The surface to be bound on this carrier domain-containing protein from Streptosporangiaceae posed a problem of mixed chemistry. Its helices and adjoining loops set glycine, alanine and aliphatic side chains among aspartates, arginines and hydroxyl groups, so a binder had to cover nonpolar ground without leaving nearby polar groups buried and unpaired.

Target sequence: MATLDSATSVVRSAIAEVLSVPSDQVKPSASIADHQIDSLEWVEIAVIIEEKLGVQLEPSDFAGARTVADMAGILHAALATR

Starting nanobody (VHH) sequence: QVQLVQSGGGLVQAGGSLRLSCAASVRVSDLDFVGWYRQAPGKQRELVADITSSGLRFYADSGKGRFTISRDNAKNTVYLQMNRLKPEDTAVYYCHAVWYEPPEEEAWGQGTQVTVSS

In silico complex, binder last:
Amino acid sequence: MATLDSATSVVRSAIAEVLSVPSDQVKPSASIADHQIDSLEWVEIAVIIEEKLGVQLEPSDFAGARTVADMAGILHAALATR
Amino acid sequence: QVQLVQSGGGLVQAGGSLRLSCAASVRVSDLDFVGWYRQAPGKQRELVADITSSGLRFYADSGKGRFTISRDNAKNTVYLQMNRLKPEDTAVYYCHAVWYEPPEEEAWGQGTQVTVSS
């Protein structure tokens, strides 16, 4: 759960689930903006991530993240300090 | 196969500085993560700093404010600048890379000893 790979997998699957797309379409290096995620979808994605990783997320936690890999790095670093 | 070749390191007095280098055999911008871990005797390997392909940087609390990760894409090299070193920073430092495409892989550098004397 605390590995970089597991954080990436959770983010990819959460986005894929909410958007109803195959997870291989959610590429770690691709821009998150290309998925055009609206505010309700973001809430749904955040809930899934919080549940799977045992974290509590604020909107500002992903400030500066442009890619799925960026999100995974933020989560991995946060989990490493626990 | 990605190879990571480290340089830098060595012995330094407390309060001093060192810069570690990690040269990759591929473009560092193609790696999803490149960063640094360290392992002190009798301890588990721990994250020090990481940088993503997009350039976002992360730091573990132990080095926050003292360590800076940077990337030179022209030289395919990632650097760790370590300032105000403490004896507690003594460890073997490893460069680490992760990429998810094509098949997921990771690579580790050979390790470099950093020794901080009081």

All structures were computed, and each verdict reflects a prediction about the interface, not a measured affinity. Residues were numbered sequentially along each chain, not by an antibody scheme. Substitutions were always in the binder, and each mutant was compared with the parent sequence, meaning the best design up to that point.

The first substitution was F58K in CDR2, where the phenylalanine had rested against target helix residues G73, I74 and A77. The mutant was predicted to bind more weakly and was discarded. No reliable binding pose emerged, plausibly because this nonpolar patch offered no partner for a lysine charge.

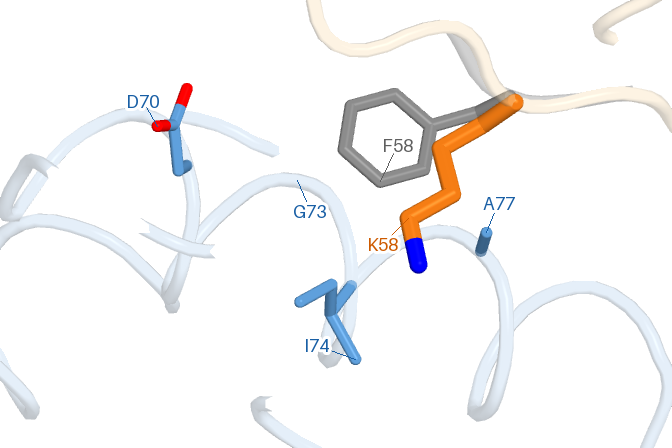
F58K is overlaid on the parent pose near target G73, I74 and A77, with the old side chain gray, the new one orange and target residues blue, as in the other close-ups. Throughout, dashed lines are the polar contacts of just the one model drawn; the description keeps to bonds found in a majority of the models.

D32Q and S54D were introduced together. In CDR1, D32 had only grazed target P28, S29 and A69, while S54 in CDR2 had hydrogen-bonded to target D70 and, through its backbone, to R66. The pair was predicted to be deleterious and was not retained. The complex could not be placed with confidence. An aspartate facing D70 would be expected to repel it, although the two substitutions were not separated.

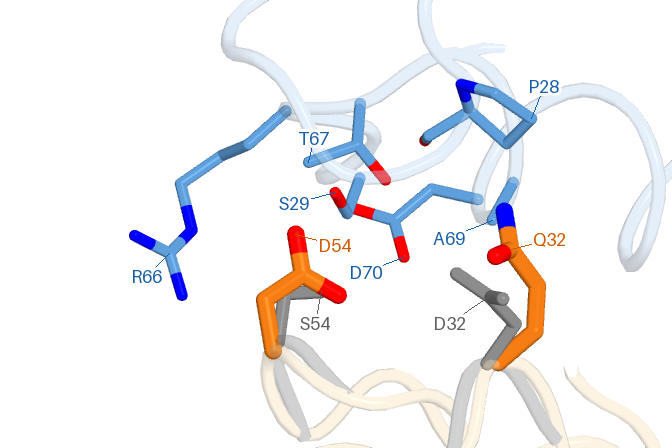
D32Q and S54D are overlaid on the parent pose beside target P28, S29, R66 and D70.

Another mutant combined T52L and L56G in CDR2. T52 had formed a hydrogen bond with target D70, and L56 had lain against D70 and I74. Predicted binding was weaker, so the parent sequence stood. The model settled on no dependable pose. Leucine lacks the threonine hydroxyl and glycine lacks a side chain for packing, and either loss could have been responsible.

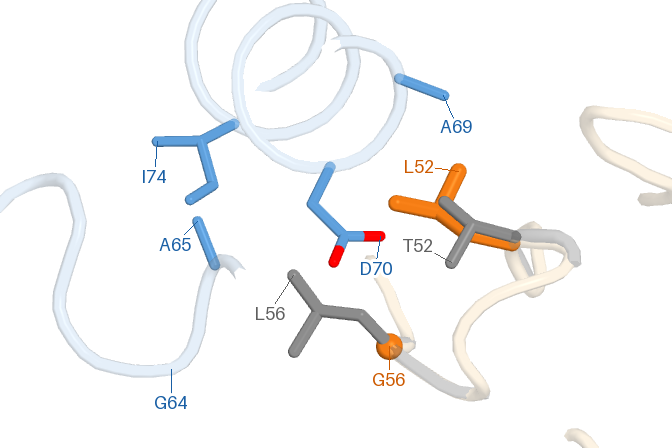
T52L and L56G are overlaid on the parent pose near target D70 and I74.

F33V in CDR1 was paired with Y100K in CDR3. F33 had covered target L4, A69 and G73, whereas Y100 had contacted T8 and P28 and hydrogen-bonded to T8. This mutant was predicted to bind more weakly and was dropped. Its position on the target was uncertain. Removing both aromatic rings probably cost packing surface, but their individual shares were unknown.

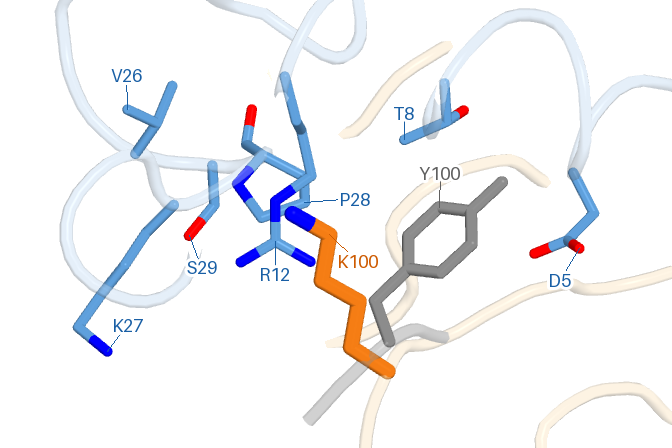
Y100K is overlaid on the parent pose near target T8, R12 and P28.

F33D changed only the ring that lay over target L4, A69 and G73. The substitution was predicted to be deleterious and was rejected. No trustworthy pose was obtained, consistent with the cost of placing a short, charged side chain on a nonpolar patch.

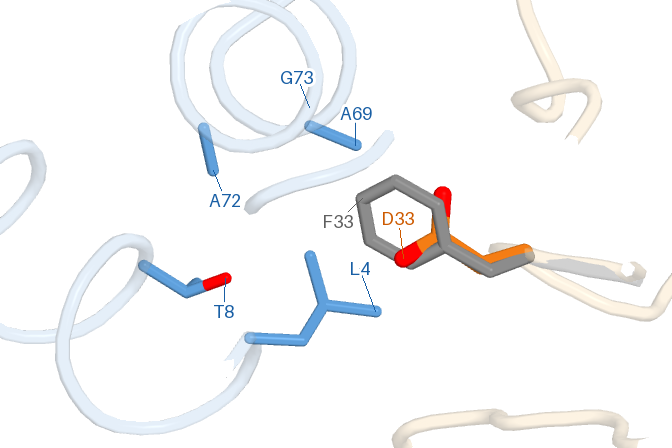
F33D is overlaid on the parent pose facing target L4, A69 and G73.

R57T replaced a CDR2 arginine that had made no persistent contact with the target. Predicted binding was stronger, and this mutant became the parent sequence. The threonine did not engage the target consistently either, so the contacts did not explain the gain.

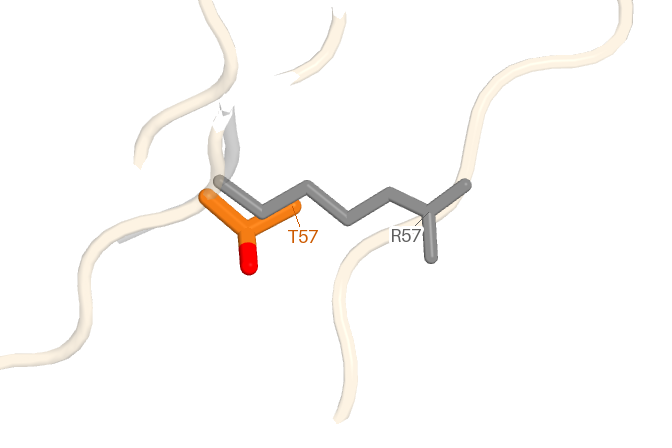
R57T is shown with no target residue close enough to be drawn.

L56E altered a leucine that, in this parent, had nestled against target G64, D70 and I74. The mutant was predicted to bind much more weakly and was set aside. It gave no reliable pose. Glutamate likely both spoiled the nonpolar contact with I74 and brought a like charge close to D70.

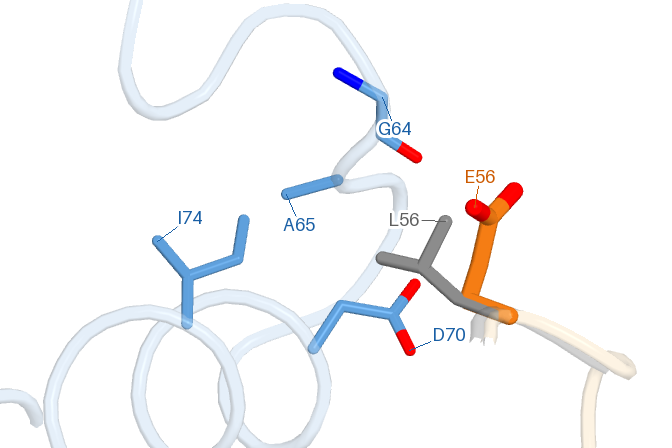
L56E is overlaid on the parent pose near target G64, D70 and I74.

V34I and F58M were tested together. V34 in CDR1 had no lasting target contact, and F58 had pressed on target D70, G73 and I74. The combination was predicted to be beneficial, and both substitutions were carried forward. I34 likewise made no regular contact, while M58 kept G73 and I74 but no longer reached D70. A flexible aliphatic chain may have fitted the helix better than a ring, though an indirect contribution from I34 could not be excluded.

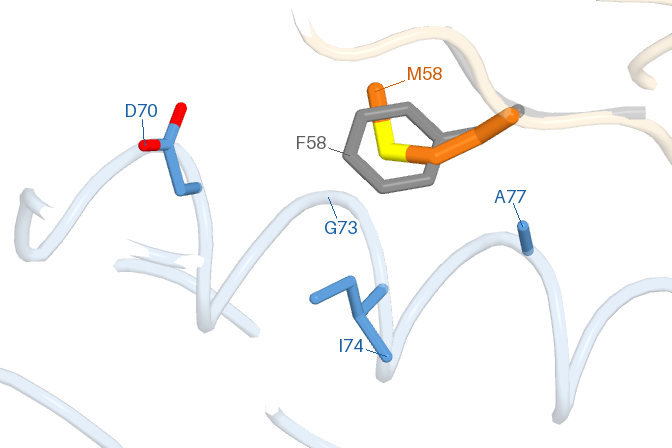
F58M is shown beside target D70, G73, I74 and A77.

M58L then exchanged the methionine lying on target G73 and I74 for a branched side chain. This mutant was predicted to bind more tightly and replaced the parent sequence. L58 touched the same residues. Leucine may have filled the space more snugly or given up less flexibility on binding, but the contacts alone did not distinguish the two side chains.

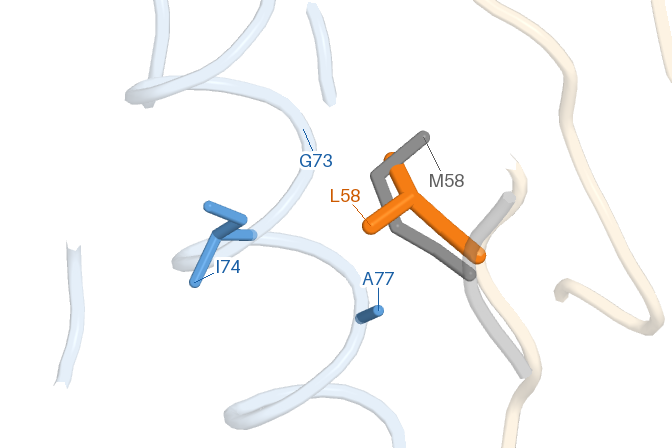
M58L is shown against target G73, I74 and A77.

S54N substituted an amide for the serine that had hydrogen-bonded to target D70. Predicted binding was far weaker, and serine was kept. The mutant could not be positioned reliably. Asparagine can also donate hydrogen bonds, so this result, like that of the mutant containing S54D, suggested a need for the small size and geometry of serine.

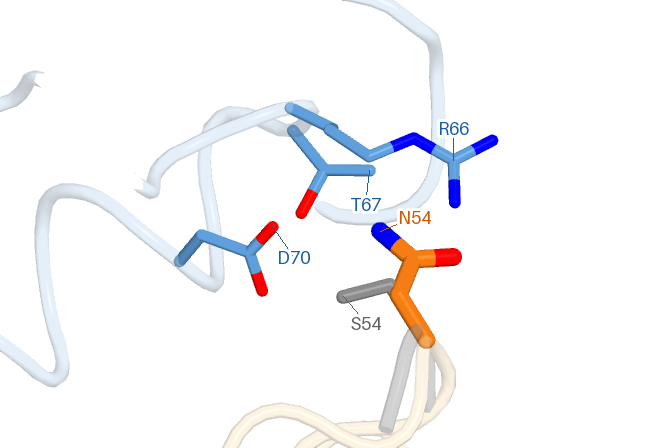
S54N is overlaid on the parent pose near target R66, T67 and D70.

L58W placed an indole where leucine had met target G73 and I74. It was predicted to be strongly deleterious and was not adopted. No convincing pose was found. Tryptophan was probably too bulky to fit against the helix, indicating that hydrophobicity alone was insufficient here.

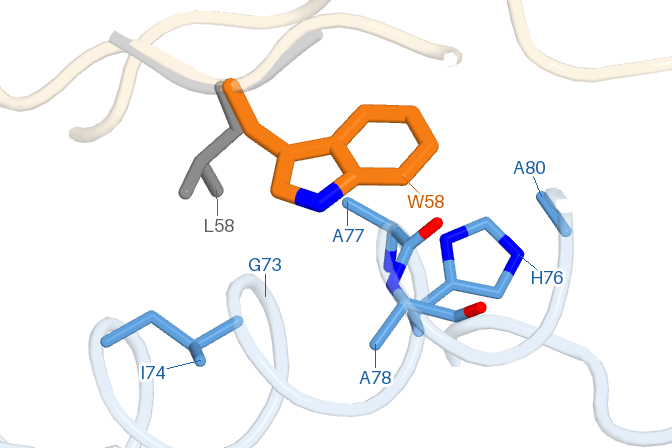
L58W is overlaid on the parent pose near target G73, I74, H76 and A77.

D32P replaced an aspartate that had only brushed target S29. The mutant was predicted to bind more weakly, leaving the parent sequence unchanged. Proline made marginal contact with S29 and A69, and binder T52 lost its packing against target D70. The constrained proline backbone may have shifted CDR1 and the neighbouring CDR2.

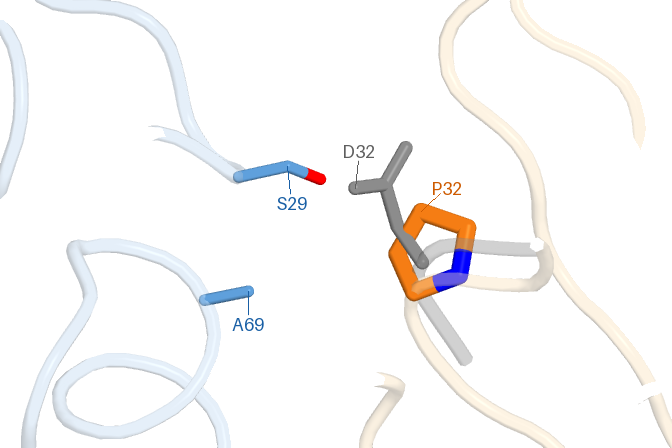
D32P is shown near target S29 and A69.

D32N was combined with W99N in CDR3. D32 had lightly touched target S29, and W99 had no sustained target contact. Predicted binding was much stronger, and both substitutions entered the parent sequence. N32 packed against target P28, while N99 remained without a steady partner. Binder Y100 gave up P28 and its hydrogen bond to T8, gaining packing against target L4 and D5 and a hydrogen bond to the D5 backbone. Removing a charge near P28, or a bulky neighbour of Y100, may have allowed the loops to settle differently, but neither substitution could be credited alone.

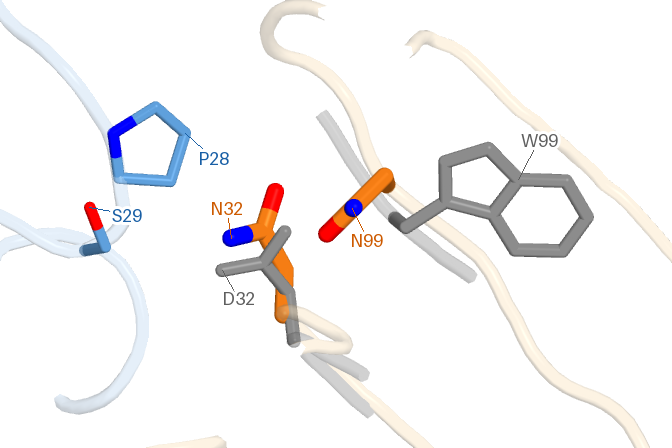
D32N and W99N are shown with target P28 and S29.

F33N and L56K were made in a single mutant. F33 had sat on target L4, A69 and G73, and L56 on D70 and I74. The pair was predicted to be highly deleterious and was discarded. The binding pose was unresolved. Both changes put polar groups on largely nonpolar surface, and any attraction between lysine and D70 apparently did not compensate.

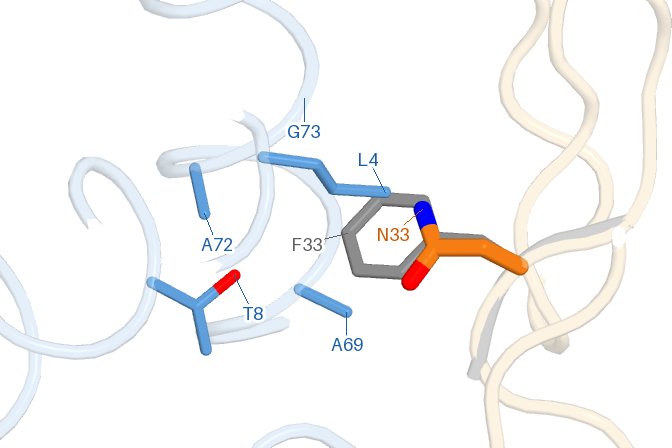
F33N is overlaid on the parent pose facing target L4, A69 and G73.

S53T in CDR2 accompanied Y100Q. S53 had made glancing contact with target S29. Y100 had packed against target L4, D5 and T8, hydrogen-bonded to the D5 backbone and used its own backbone to bond to R12. The mutant was predicted to bind far more weakly and was rejected. T53 had no stable contact, and Q100 hydrogen-bonded to D5 and T8 but packed only on T8. Binder N32 also lost target P28. The new hydrogen bonds seemingly could not replace the broad tyrosine ring, although S53T may have contributed.

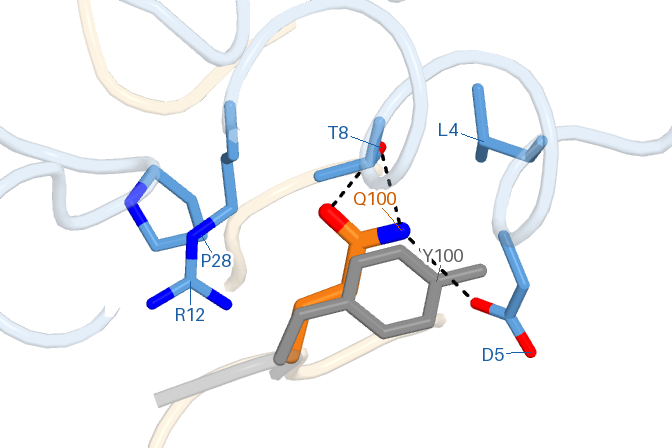
Y100Q is shown with target L4, D5, T8, R12 and P28.

L58F was paired with Y100A. L58 had contacted target G73 and I74, and Y100 had spanned L4, D5 and T8 while hydrogen-bonding to D5 and R12. Predicted binding was markedly weaker, and the parent sequence was retained. F58 added target A77, but A100 touched only T8. Binder V98 gained target L4, whereas binder N32, F33 and Y37 lost target P28, G73 and H76, respectively. Loss of the tyrosine probably loosened the wider interface, though the return to phenylalanine may also have been unfavorable.

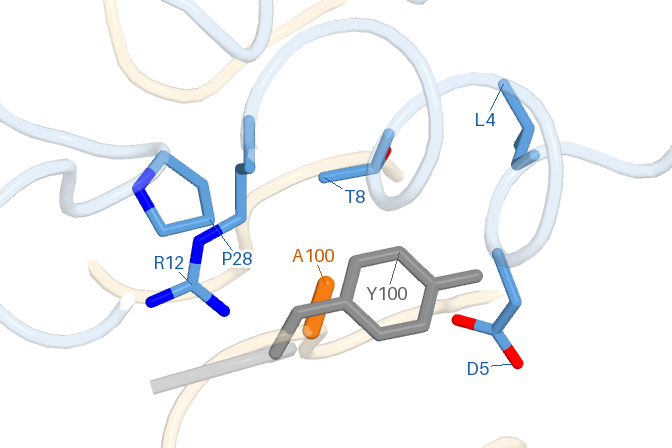
Y100A is shown with target L4, D5, T8, R12 and P28.

The best design overall was thus the mutant that introduced D32N and W99N, which also carried V34I, R57T and F58L relative to the start. Its interface was modelled with confidence, and it was predicted to bind much more tightly than the starting nanobody.

Final sequence: QVQLVQSGGGLVQAGGSLRLSCAASVRVSDLNFIGWYRQAPGKQRELVADITSSGLTLYADSGKGRFTISRDNAKNTVYLQMNRLKPEDTAVYYCHAVNYEPPEEEAWGQGTQVTVSS

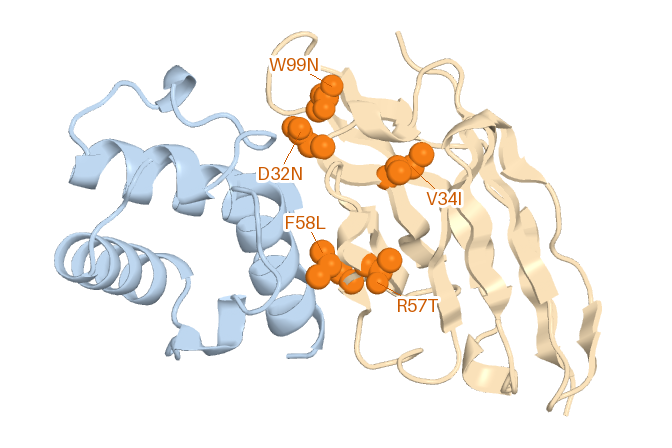
The final complex is shown with the target pale blue, the binder pale orange and side chains that differ from the start as orange spheres.

Taken together, the predictions favored an aromatic ring at binder position 33 over target L4, A69 and G73, and tyrosine at 100 along L4, D5 and T8. In CDR2 they favored the small hydroxyl side chains of T52 and S54 as partners for target D70, flanked by leucines at 56 and 58 against I74. The preferences at 52 and 100 rested only on double mutants, as did that for a neutral N32 beside target P28. Binder E101 at target P28 and S29, and framework residues Y37, L47 and D61 along target H76, A77, A80 and T81, completed the modelled interface but were never varied. The predictions argued against charged or polar replacements at 33 and 56, lysine or tryptophan at 58, enlarging S54, proline at 32 and removal of the Y100 ring.